Substitutions in a nanobody against a DUF1499 domain-containing protein

Target, the DUF1499 domain-containing protein from Hirschia (possibly one domain of it): MLNLKTMTLPKTPNTYLLAPEGYCQNAQPNGAAPVYAGKTPAQLKVEFVRAIENESRLSVLEDEEFCMELRQRTPLVGWPDYISVCFLEADEGGSTLAIYSRSKYGRKDFGVNRKRIERWLDLLGNKS

Starting nanobody, with residues numbered sequentially along the chain: QVQLQESGGGLVQAGGSLRLSCAASGNTASIREYGWYRQAPGKERELVAGINSDGDTPYADSVKGRFTISRDNAKNTVYLQMNSLKPEDTAVYYCAVLRYPNGDQAGYRLYWGQGTQVTVSS

Folding the sequences together gives this model.
Amino acid sequence: MLNLKTMTLPKTPNTYLLAPEGYCQNAQPNGAAPVYAGKTPAQLKVEFVRAIENESRLSVLEDEEFCMELRQRTPLVGWPDYISVCFLEADEGGSTLAIYSRSKYGRKDFGVNRKRIERWLDLLGNKS
Amino acid sequence: QVQLQESGGGLVQAGGSLRLSCAASGNTASIREYGWYRQAPGKERELVAGINSDGDTPYADSVKGRFTISRDNAKNTVYLQMNSLKPEDTAVYYCAVLRYPNGDQAGYRLYWGQGTQVTVSS
Repeated sequence: MLNLKTMTLPKTPNTYLLAPEGYCQNAQPNGAAPVYAGKTPAQLKVEFVRAIENESRLSVLEDEEFCMELRQRTPLVGWPDYISVCFLEADEGGSTLAIYSRSKYGRKDFGVNRKRIERWLDLLGNKS
Repeated sequence: QVQLQESGGGLVQAGGSLRLSCAASGNTASIREYGWYRQAPGKERELVAGINSDGDTPYADSVKGRFTISRDNAKNTVYLQMNSLKPEDTAVYYCAVLRYPNGDQAGYRLYWGQGTQVTVSS
């Protein structure tokens, strides 16, 4: 399980990180994570898992109470992208997350890691 | 819309060499990955070698040290140099490419060649 609080970002442009303000001690997120009113971190995790259940070539590598490590492989050669996510209490109530998507190989990801997070959070936001 | 043309297959004796080529045409500007797959009679199609835009080249364990994938970006062509060929390498070899037209992983496009036969006699 990658520690999102203490990790550093690589210099390659093949990553994307969202987190709440102040969560990451040694990395600057690309943006702020959404806040989900009226949901505990446990409820948010259940909804997240359901939101991504139909994503292709996705494997759960580690599944802890409030954090997950996932791998999605490319459809042709099978290069791994890794996704780390932790579900958190939000400061003002409700819940939020820290989520980090990155490619193991290649310097350029053609926006895949950013668009993966955007798609998954859109799917999560459309679950009611 | 990408068209792939494989060439270079044929009959060769064990221990021999062949070089396969795959020329890509059409909308090639955003090809992210090339791969060579092979399929022997009665078996599933398997990855032989891949190459990305940065030159990373994974190989199947069965071909490491014998096969080399390479790419000519100016010609939009990928090659598979096959040395020390064995009868077990007999298969139809397929070139394939991956594109992400909008960077969307879910909206990827795969294009396959028609295949070229490689037959290695003992």

All structures here are predicted, and every statement about binding is computed from their interfaces rather than measured.

1. Q: The starting design is the first reference. Its E33, in CDR1, hydrogen-bonds to target T74 and the V77 backbone and lies against W79, while its A96, in CDR3, touches target L76. What follows from E to M at position 33 with A to Y at position 96?

A: The variant is predicted to bind far more weakly and is dropped. It cannot be placed reliably on the target. Methionine cannot reproduce glutamate's hydrogen bonds and tyrosine may crowd L76, so either could be responsible.

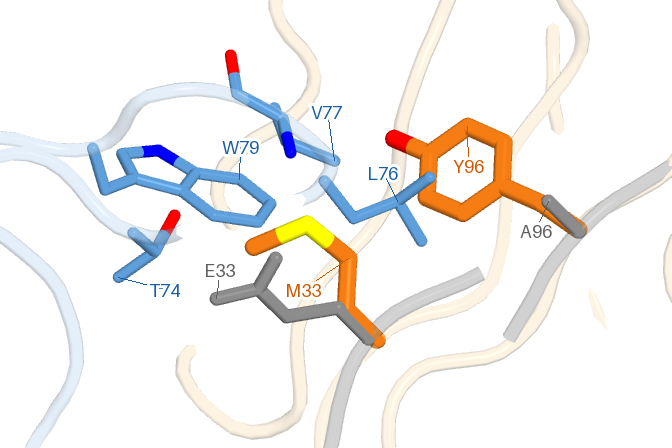
E to M at position 33 and A to Y at position 96, overlaid on the earlier pose near target T74, L76, V77 and W79, with old side chains gray, new ones orange and target residues blue. Only one of the repeated predictions is pictured each time, with dashes for its possible hydrogen bonds; the text goes by what most predictions agree on, which may be fewer bonds.

2. Q: In CDR2, D56 rests against target Y105 and hydrogen-bonds to the G106 backbone. What does D to Y at position 56 do?

A: Predicted binding is about the same, and the reference stays. The tyrosine still meets Y105 but loses the hydrogen bond, which may be dispensable or offset by the ring's contact.

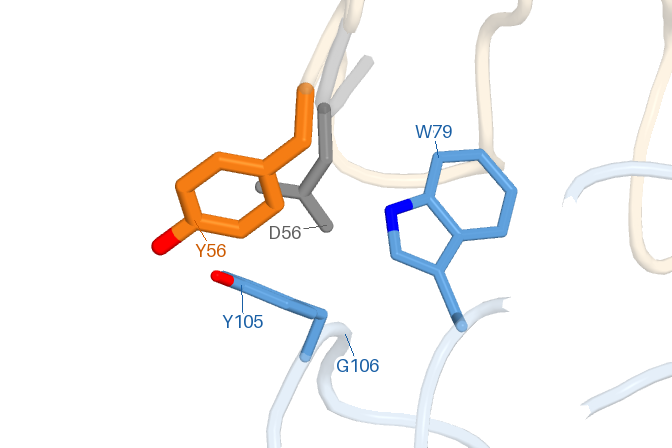
D to Y at position 56, with target W79, Y105 and G106.

3. Q: Y34 in CDR1 grazes target L76 and V77, and Y100 in CDR3 leans on target V112. How does Y to W at position 34 fare alongside Y to M at position 100?

A: The pair is predicted to strengthen binding and enters the reference. Both new residues keep their predecessors' contacts, while binder S53 gains target F110 and binder D54 gains a hydrogen bond to the target's K108 backbone. The loops may settle better, though neither substitution can be credited alone.

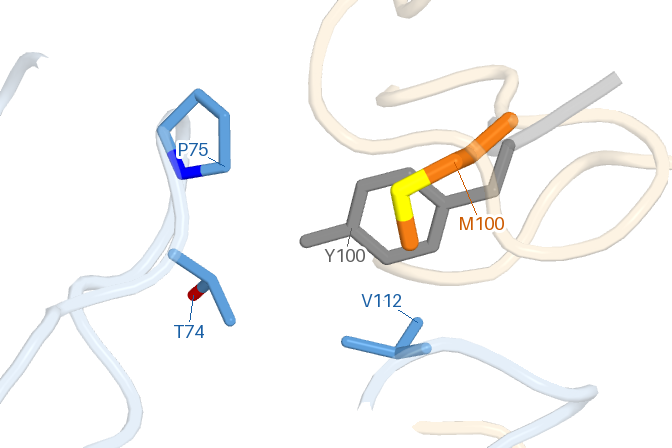
Y to M at position 100, with target T74, P75 and V112.

4. Q: E33 hydrogen-bonds to target T74 and V77, and G103 in CDR3 shares a backbone hydrogen bond with target F110. What happens with E to L at position 33 and G to L at position 103?

A: This design is predicted to bind much more weakly and is set aside. No dependable complex emerges. Removing the polar group at position 33 is a plausible cause, as in round 1, but the second substitution prevents a firm assignment.

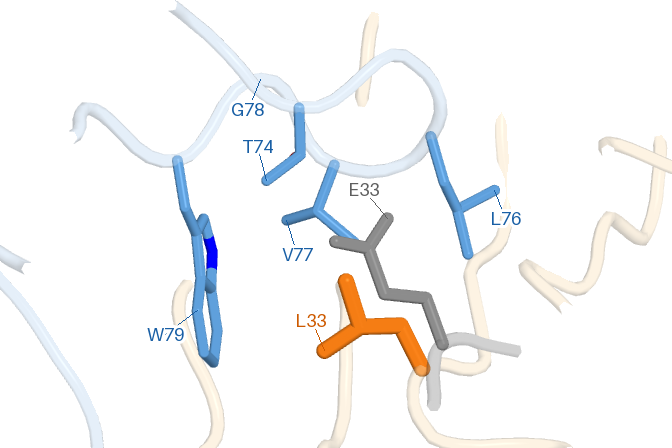
E to L at position 33, with target T74, L76, V77, G78 and W79.

5. Q: Within CDR2, S53 touches target F110 and P58 touches target W79. What comes of S to R at position 53 plus P to A at position 58?

A: The variant is predicted to bind more tightly and becomes the reference. Both positions keep their partners, and binder D54 loses its bond to target K108, so the contacts do not explain the gain. Arginine might cover more of the F110 ring, or alanine might relax the backbone.

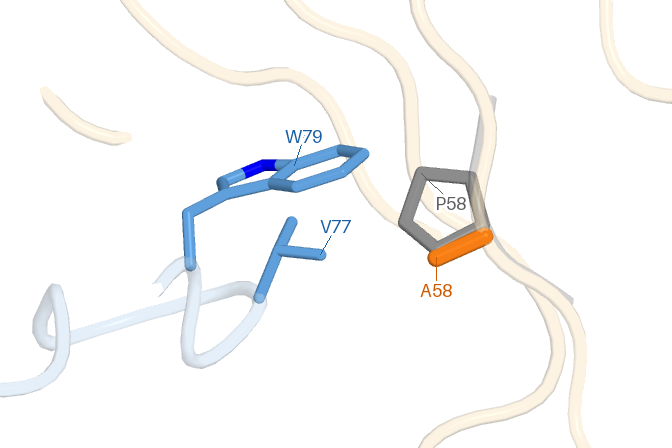
P to A at position 58, with target V77 and W79.

6. Q: R32 in CDR1 lies against target F110 and hydrogen-bonds to the backbone of D109 and F110, while N102 in CDR3 only brushes target F110 and K115. What is the effect of R to T at position 32 and N to T at position 102?

A: Predicted binding hardly moves, so neither is kept. T32 retains the F110 contact without the hydrogen bonds, T102 has no lasting partner, and binder Q105 loses target R57 and V112. The lost contacts seem to contribute little in this reference.

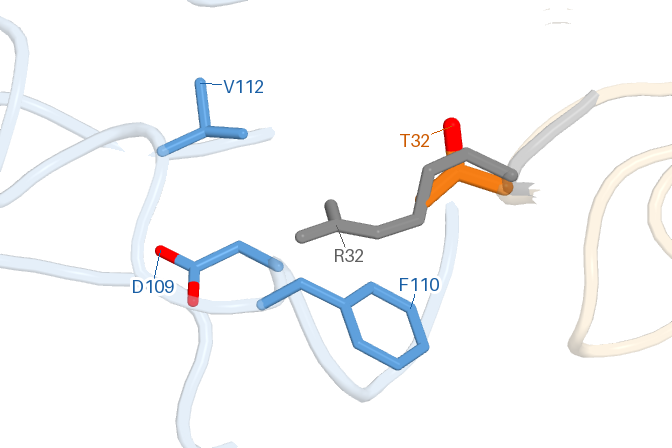
R to T at position 32, with target D109, F110 and V112.

7. Q: G103 bonds to target F110, backbone to backbone. What does G to Y at position 103 do by itself?

A: It leaves predicted binding about level and is not adopted. The tyrosine makes no consistent contact, and binder Q105 again loses its hold, but binder M100 reaches target F110 and binder Y108 reaches target V112. CDR3 apparently adjusts to bulk here, which points toward position 33 as the trouble in round 4.

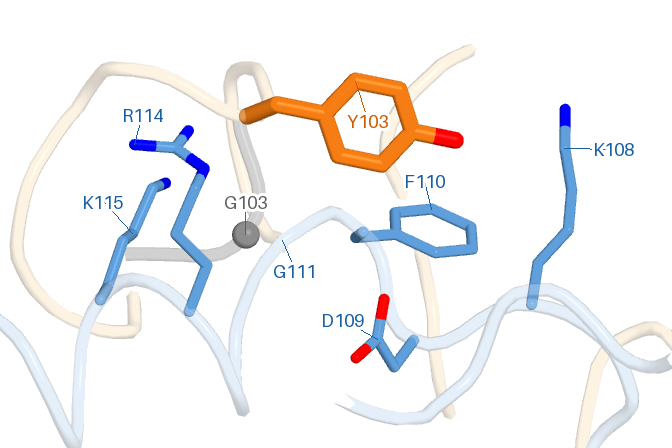
G to Y at position 103, with the earlier binder overlaid on the new pose beside target K108 through G111, R114 and K115.

8. Q: G35 in CDR1 lightly contacts target L76. D54 in CDR2 sits against target G106 and R107, hydrogen-bonding to the R107 backbone. How do G to I at position 35 and D to W at position 54 fare?

A: Together they are predicted to weaken binding sharply, and both are discarded. The model finds no trustworthy placement. Each puts a large side chain where a small one sat, so crowding at either site is possible.

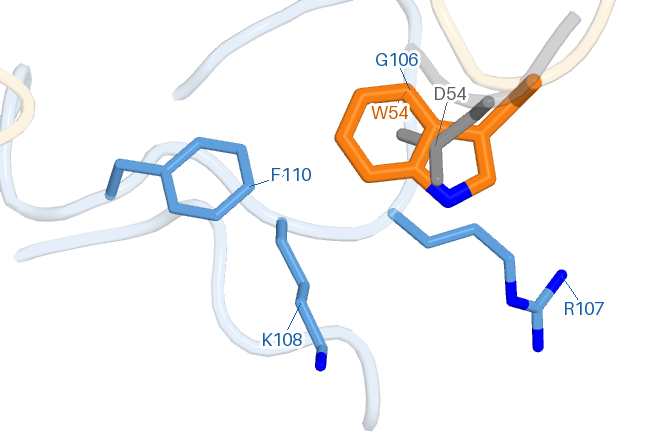
D to W at position 54, with target G106, R107, K108 and F110.

9. Q: T57 in CDR2 makes only glancing contact with target W79. Does T to L at position 57 matter?

A: Predicted binding is essentially unchanged, and threonine stays. Leucine reaches W79 no better, so its extra hydrophobic surface probably goes unused.

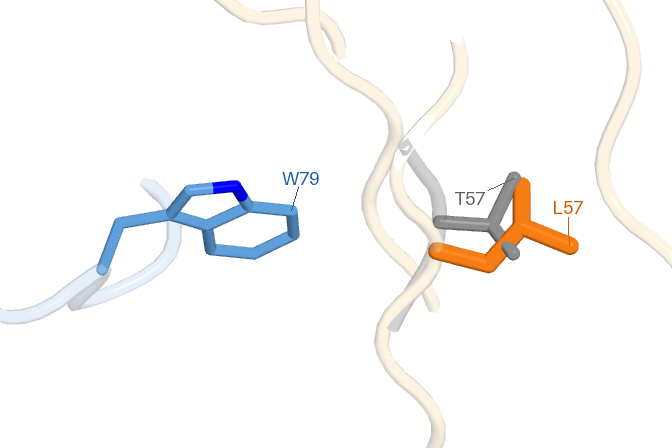
T to L at position 57, with target W79.

10. Q: S30 in CDR1 has no regular partner on the target. What does S to R at position 30 bring?

A: The design is predicted to bind far more tightly and takes over as the reference. R30 lies against target F110, despite the like charge of target K115 nearby. Binder R32 gains hydrogen bonds to target S103 and the Y105 backbone, plus contact with D109. Binder D54 and D56 let go of target G106, and binder Q105 of target R57. The long arginine probably helps both by covering the aromatic ring and by repositioning R32.

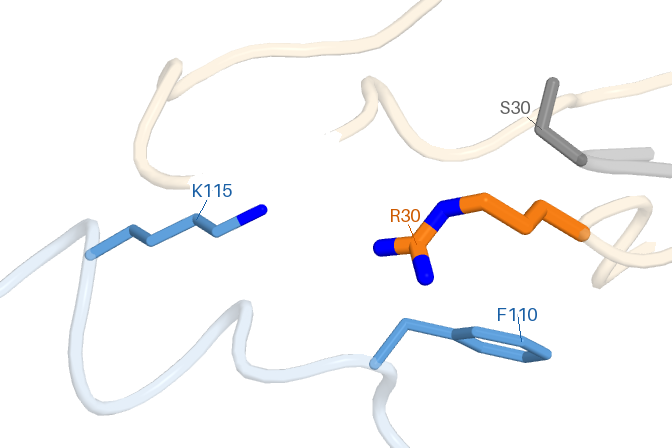
S to R at position 30, with target F110 and K115.

11. Q: D54 now touches target R107 and hydrogen-bonds to its backbone. What results from D to Y at position 54 alone?

A: Much weaker binding is predicted, so aspartate remains. The tyrosine contacts target G106 and R107 and bonds to the K108 backbone instead, while binder R32 loses target S103, Y105 and D109. A large ring may shift this target loop against the binder, which would also fit round 8. It also removes a negative charge beside the basic R107 and K108.

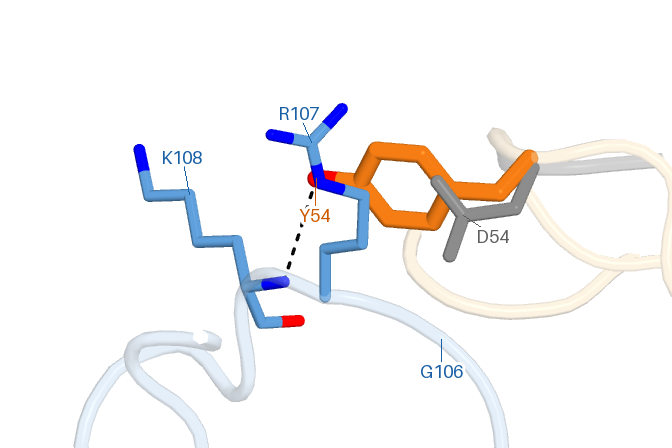
D to Y at position 54, with target G106, R107 and K108.

12. Q: R30 rests on target F110, close to the positively charged K115. What does reversing its charge, with R to E at position 30, do?

A: The substitution is predicted to weaken binding and is not kept. Glutamate finds no stable partner, even with K115 available. Binder R32 loses what it gained in round 10, and the older contacts with target G106 and R57 return. Reaching F110 and supporting R32 seem to matter more than matching the nearby charge.

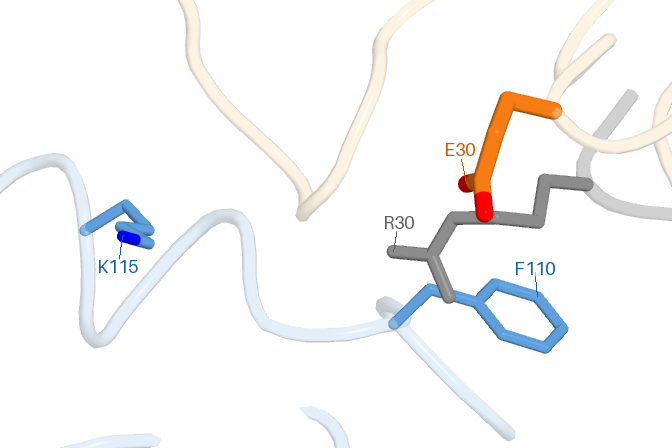
R to E at position 30, with target F110 and K115.

13. Q: D56 touches target Y105, and Y108 in CDR3 lies against target P75 and V112. What follows from D to I at position 56 with Y to W at position 108?

A: This variant is predicted to bind more weakly, leaving the reference in place. Yet I56 keeps Y105, W108 adds target T74, binder R30 bonds to the target's F110 backbone, and binder R32 forms a salt bridge with target D81. These contacts do not account for the decline, and neither substitution is tested alone.

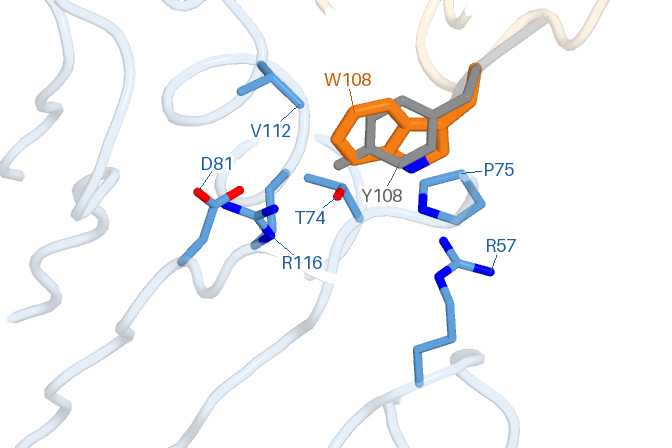
Y to W at position 108, with target R57, T74, P75, D81, V112 and R116.

14. Q: D54 bonds to the target's R107 backbone, and the backbone of P101 in CDR3 bonds to target K115. What happens when D to Y at position 54 is paired with P to L at position 101?

A: The combination is predicted to weaken binding greatly and is dropped. Y54 behaves as in round 11, binder R32 again loses its bonds to target S103 and Y105, and L101 has no persistent contact. The tyrosine alone gives a large decline, so the leucine's own effect is unclear.

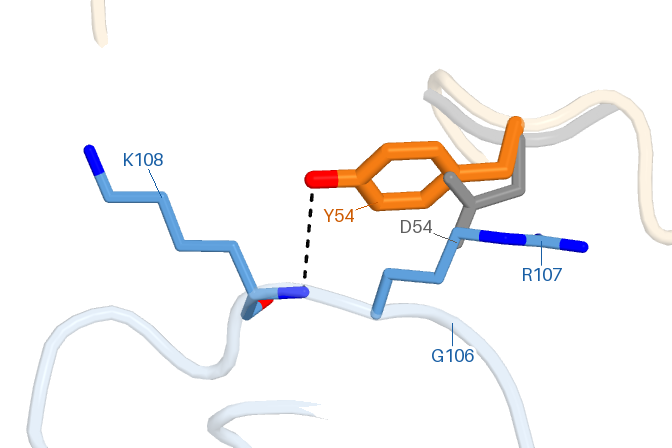
D to Y at position 54, with target G106, R107 and K108.

15. Q: E33 hydrogen-bonds to target T74 and the V77 backbone, and A96 touches target L76. How do the conservative E to D at position 33 and A to V at position 96 fare?

A: The design is predicted to bind more weakly, and the reference holds. D33 touches V77 and bonds to target W79 but loses both original hydrogen bonds. V96 still meets L76, and binder R32 loses its bonds to target S103 and Y105. Aspartate is probably too short to stand in for glutamate, though valine may share the blame.

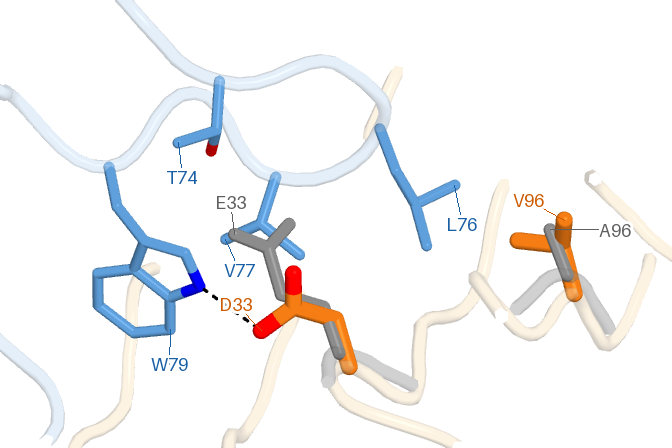
E to D at position 33 and A to V at position 96, with target T74, L76, V77 and W79.

16. Q: L98 in CDR3 sits against target P75 and L76. What does L to Y at position 98 do?

A: Predicted binding stays roughly the same, and leucine is retained. The tyrosine adds target T74. Among other shifts, binder R32 trades target Y105 and D109 for a salt bridge with D81, and binder Y108 trades target V112 for R57. The gains and losses may cancel.

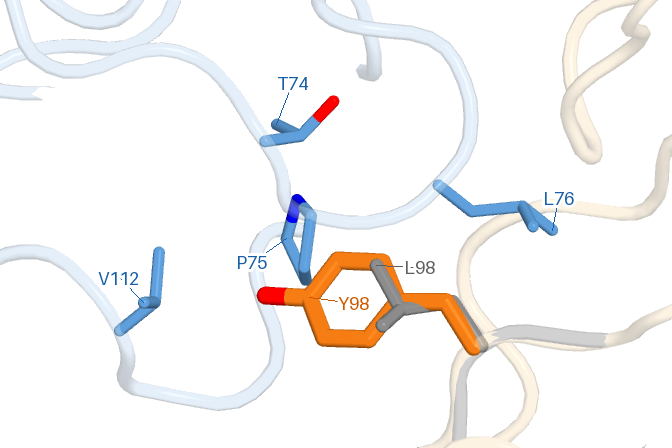
L to Y at position 98, with target T74, P75, L76 and V112.

The best design is the reference from round 10, predicted to bind far more tightly than the start. It carries S to R at position 30, Y to W at position 34, S to R at position 53, P to A at position 58 and Y to M at position 100.

Final sequence: QVQLQESGGGLVQAGGSLRLSCAASGNTARIREWGWYRQAPGKERELVAGINRDGDTAYADSVKGRFTISRDNAKNTVYLQMNSLKPEDTAVYYCAVLRMPNGDQAGYRLYWGQGTQVTVSS

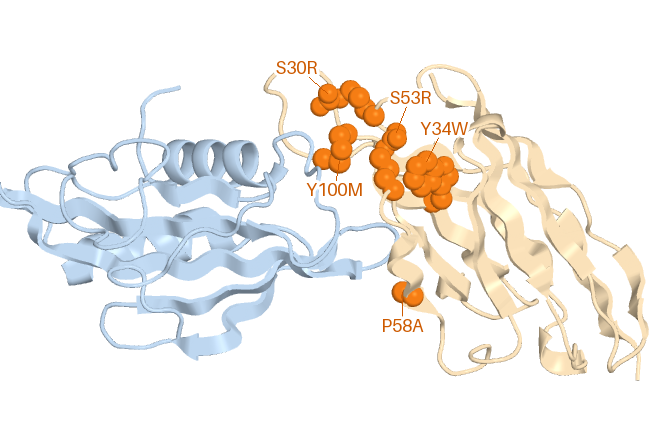
The whole final complex, with the target pale blue, the binder pale orange and side chains that differ from the start as orange spheres.

The predictions favor a binder that holds two target loops. Around target L76, V77 and W79, they favor nonpolar contact from binder Y37, L47, A58, A96 and L98, with glutamate at position 33 bonding to T74 and V77. Every variant replacing E33 is predicted to bind more weakly, although each carries a second substitution.

Around target F110, they favor long side chains. Arginine at position 30 gives the clearest single gain, accompanied by R32 bonding to target S103 and Y105. Binder R53 and M100, each introduced in a pair, also contact F110. Position 54 suits a small aspartate beside target R107, while the CDR3 backbone bonds to target K115 and binder D104 pairs with target R114.

The predictions argue against aromatic bulk at position 54, glutamate at position 30, and probably nonpolar or shorter side chains at position 33. Larger residues tried singly at positions 56, 57, 98 and 103 are tolerated but bring no predicted gain.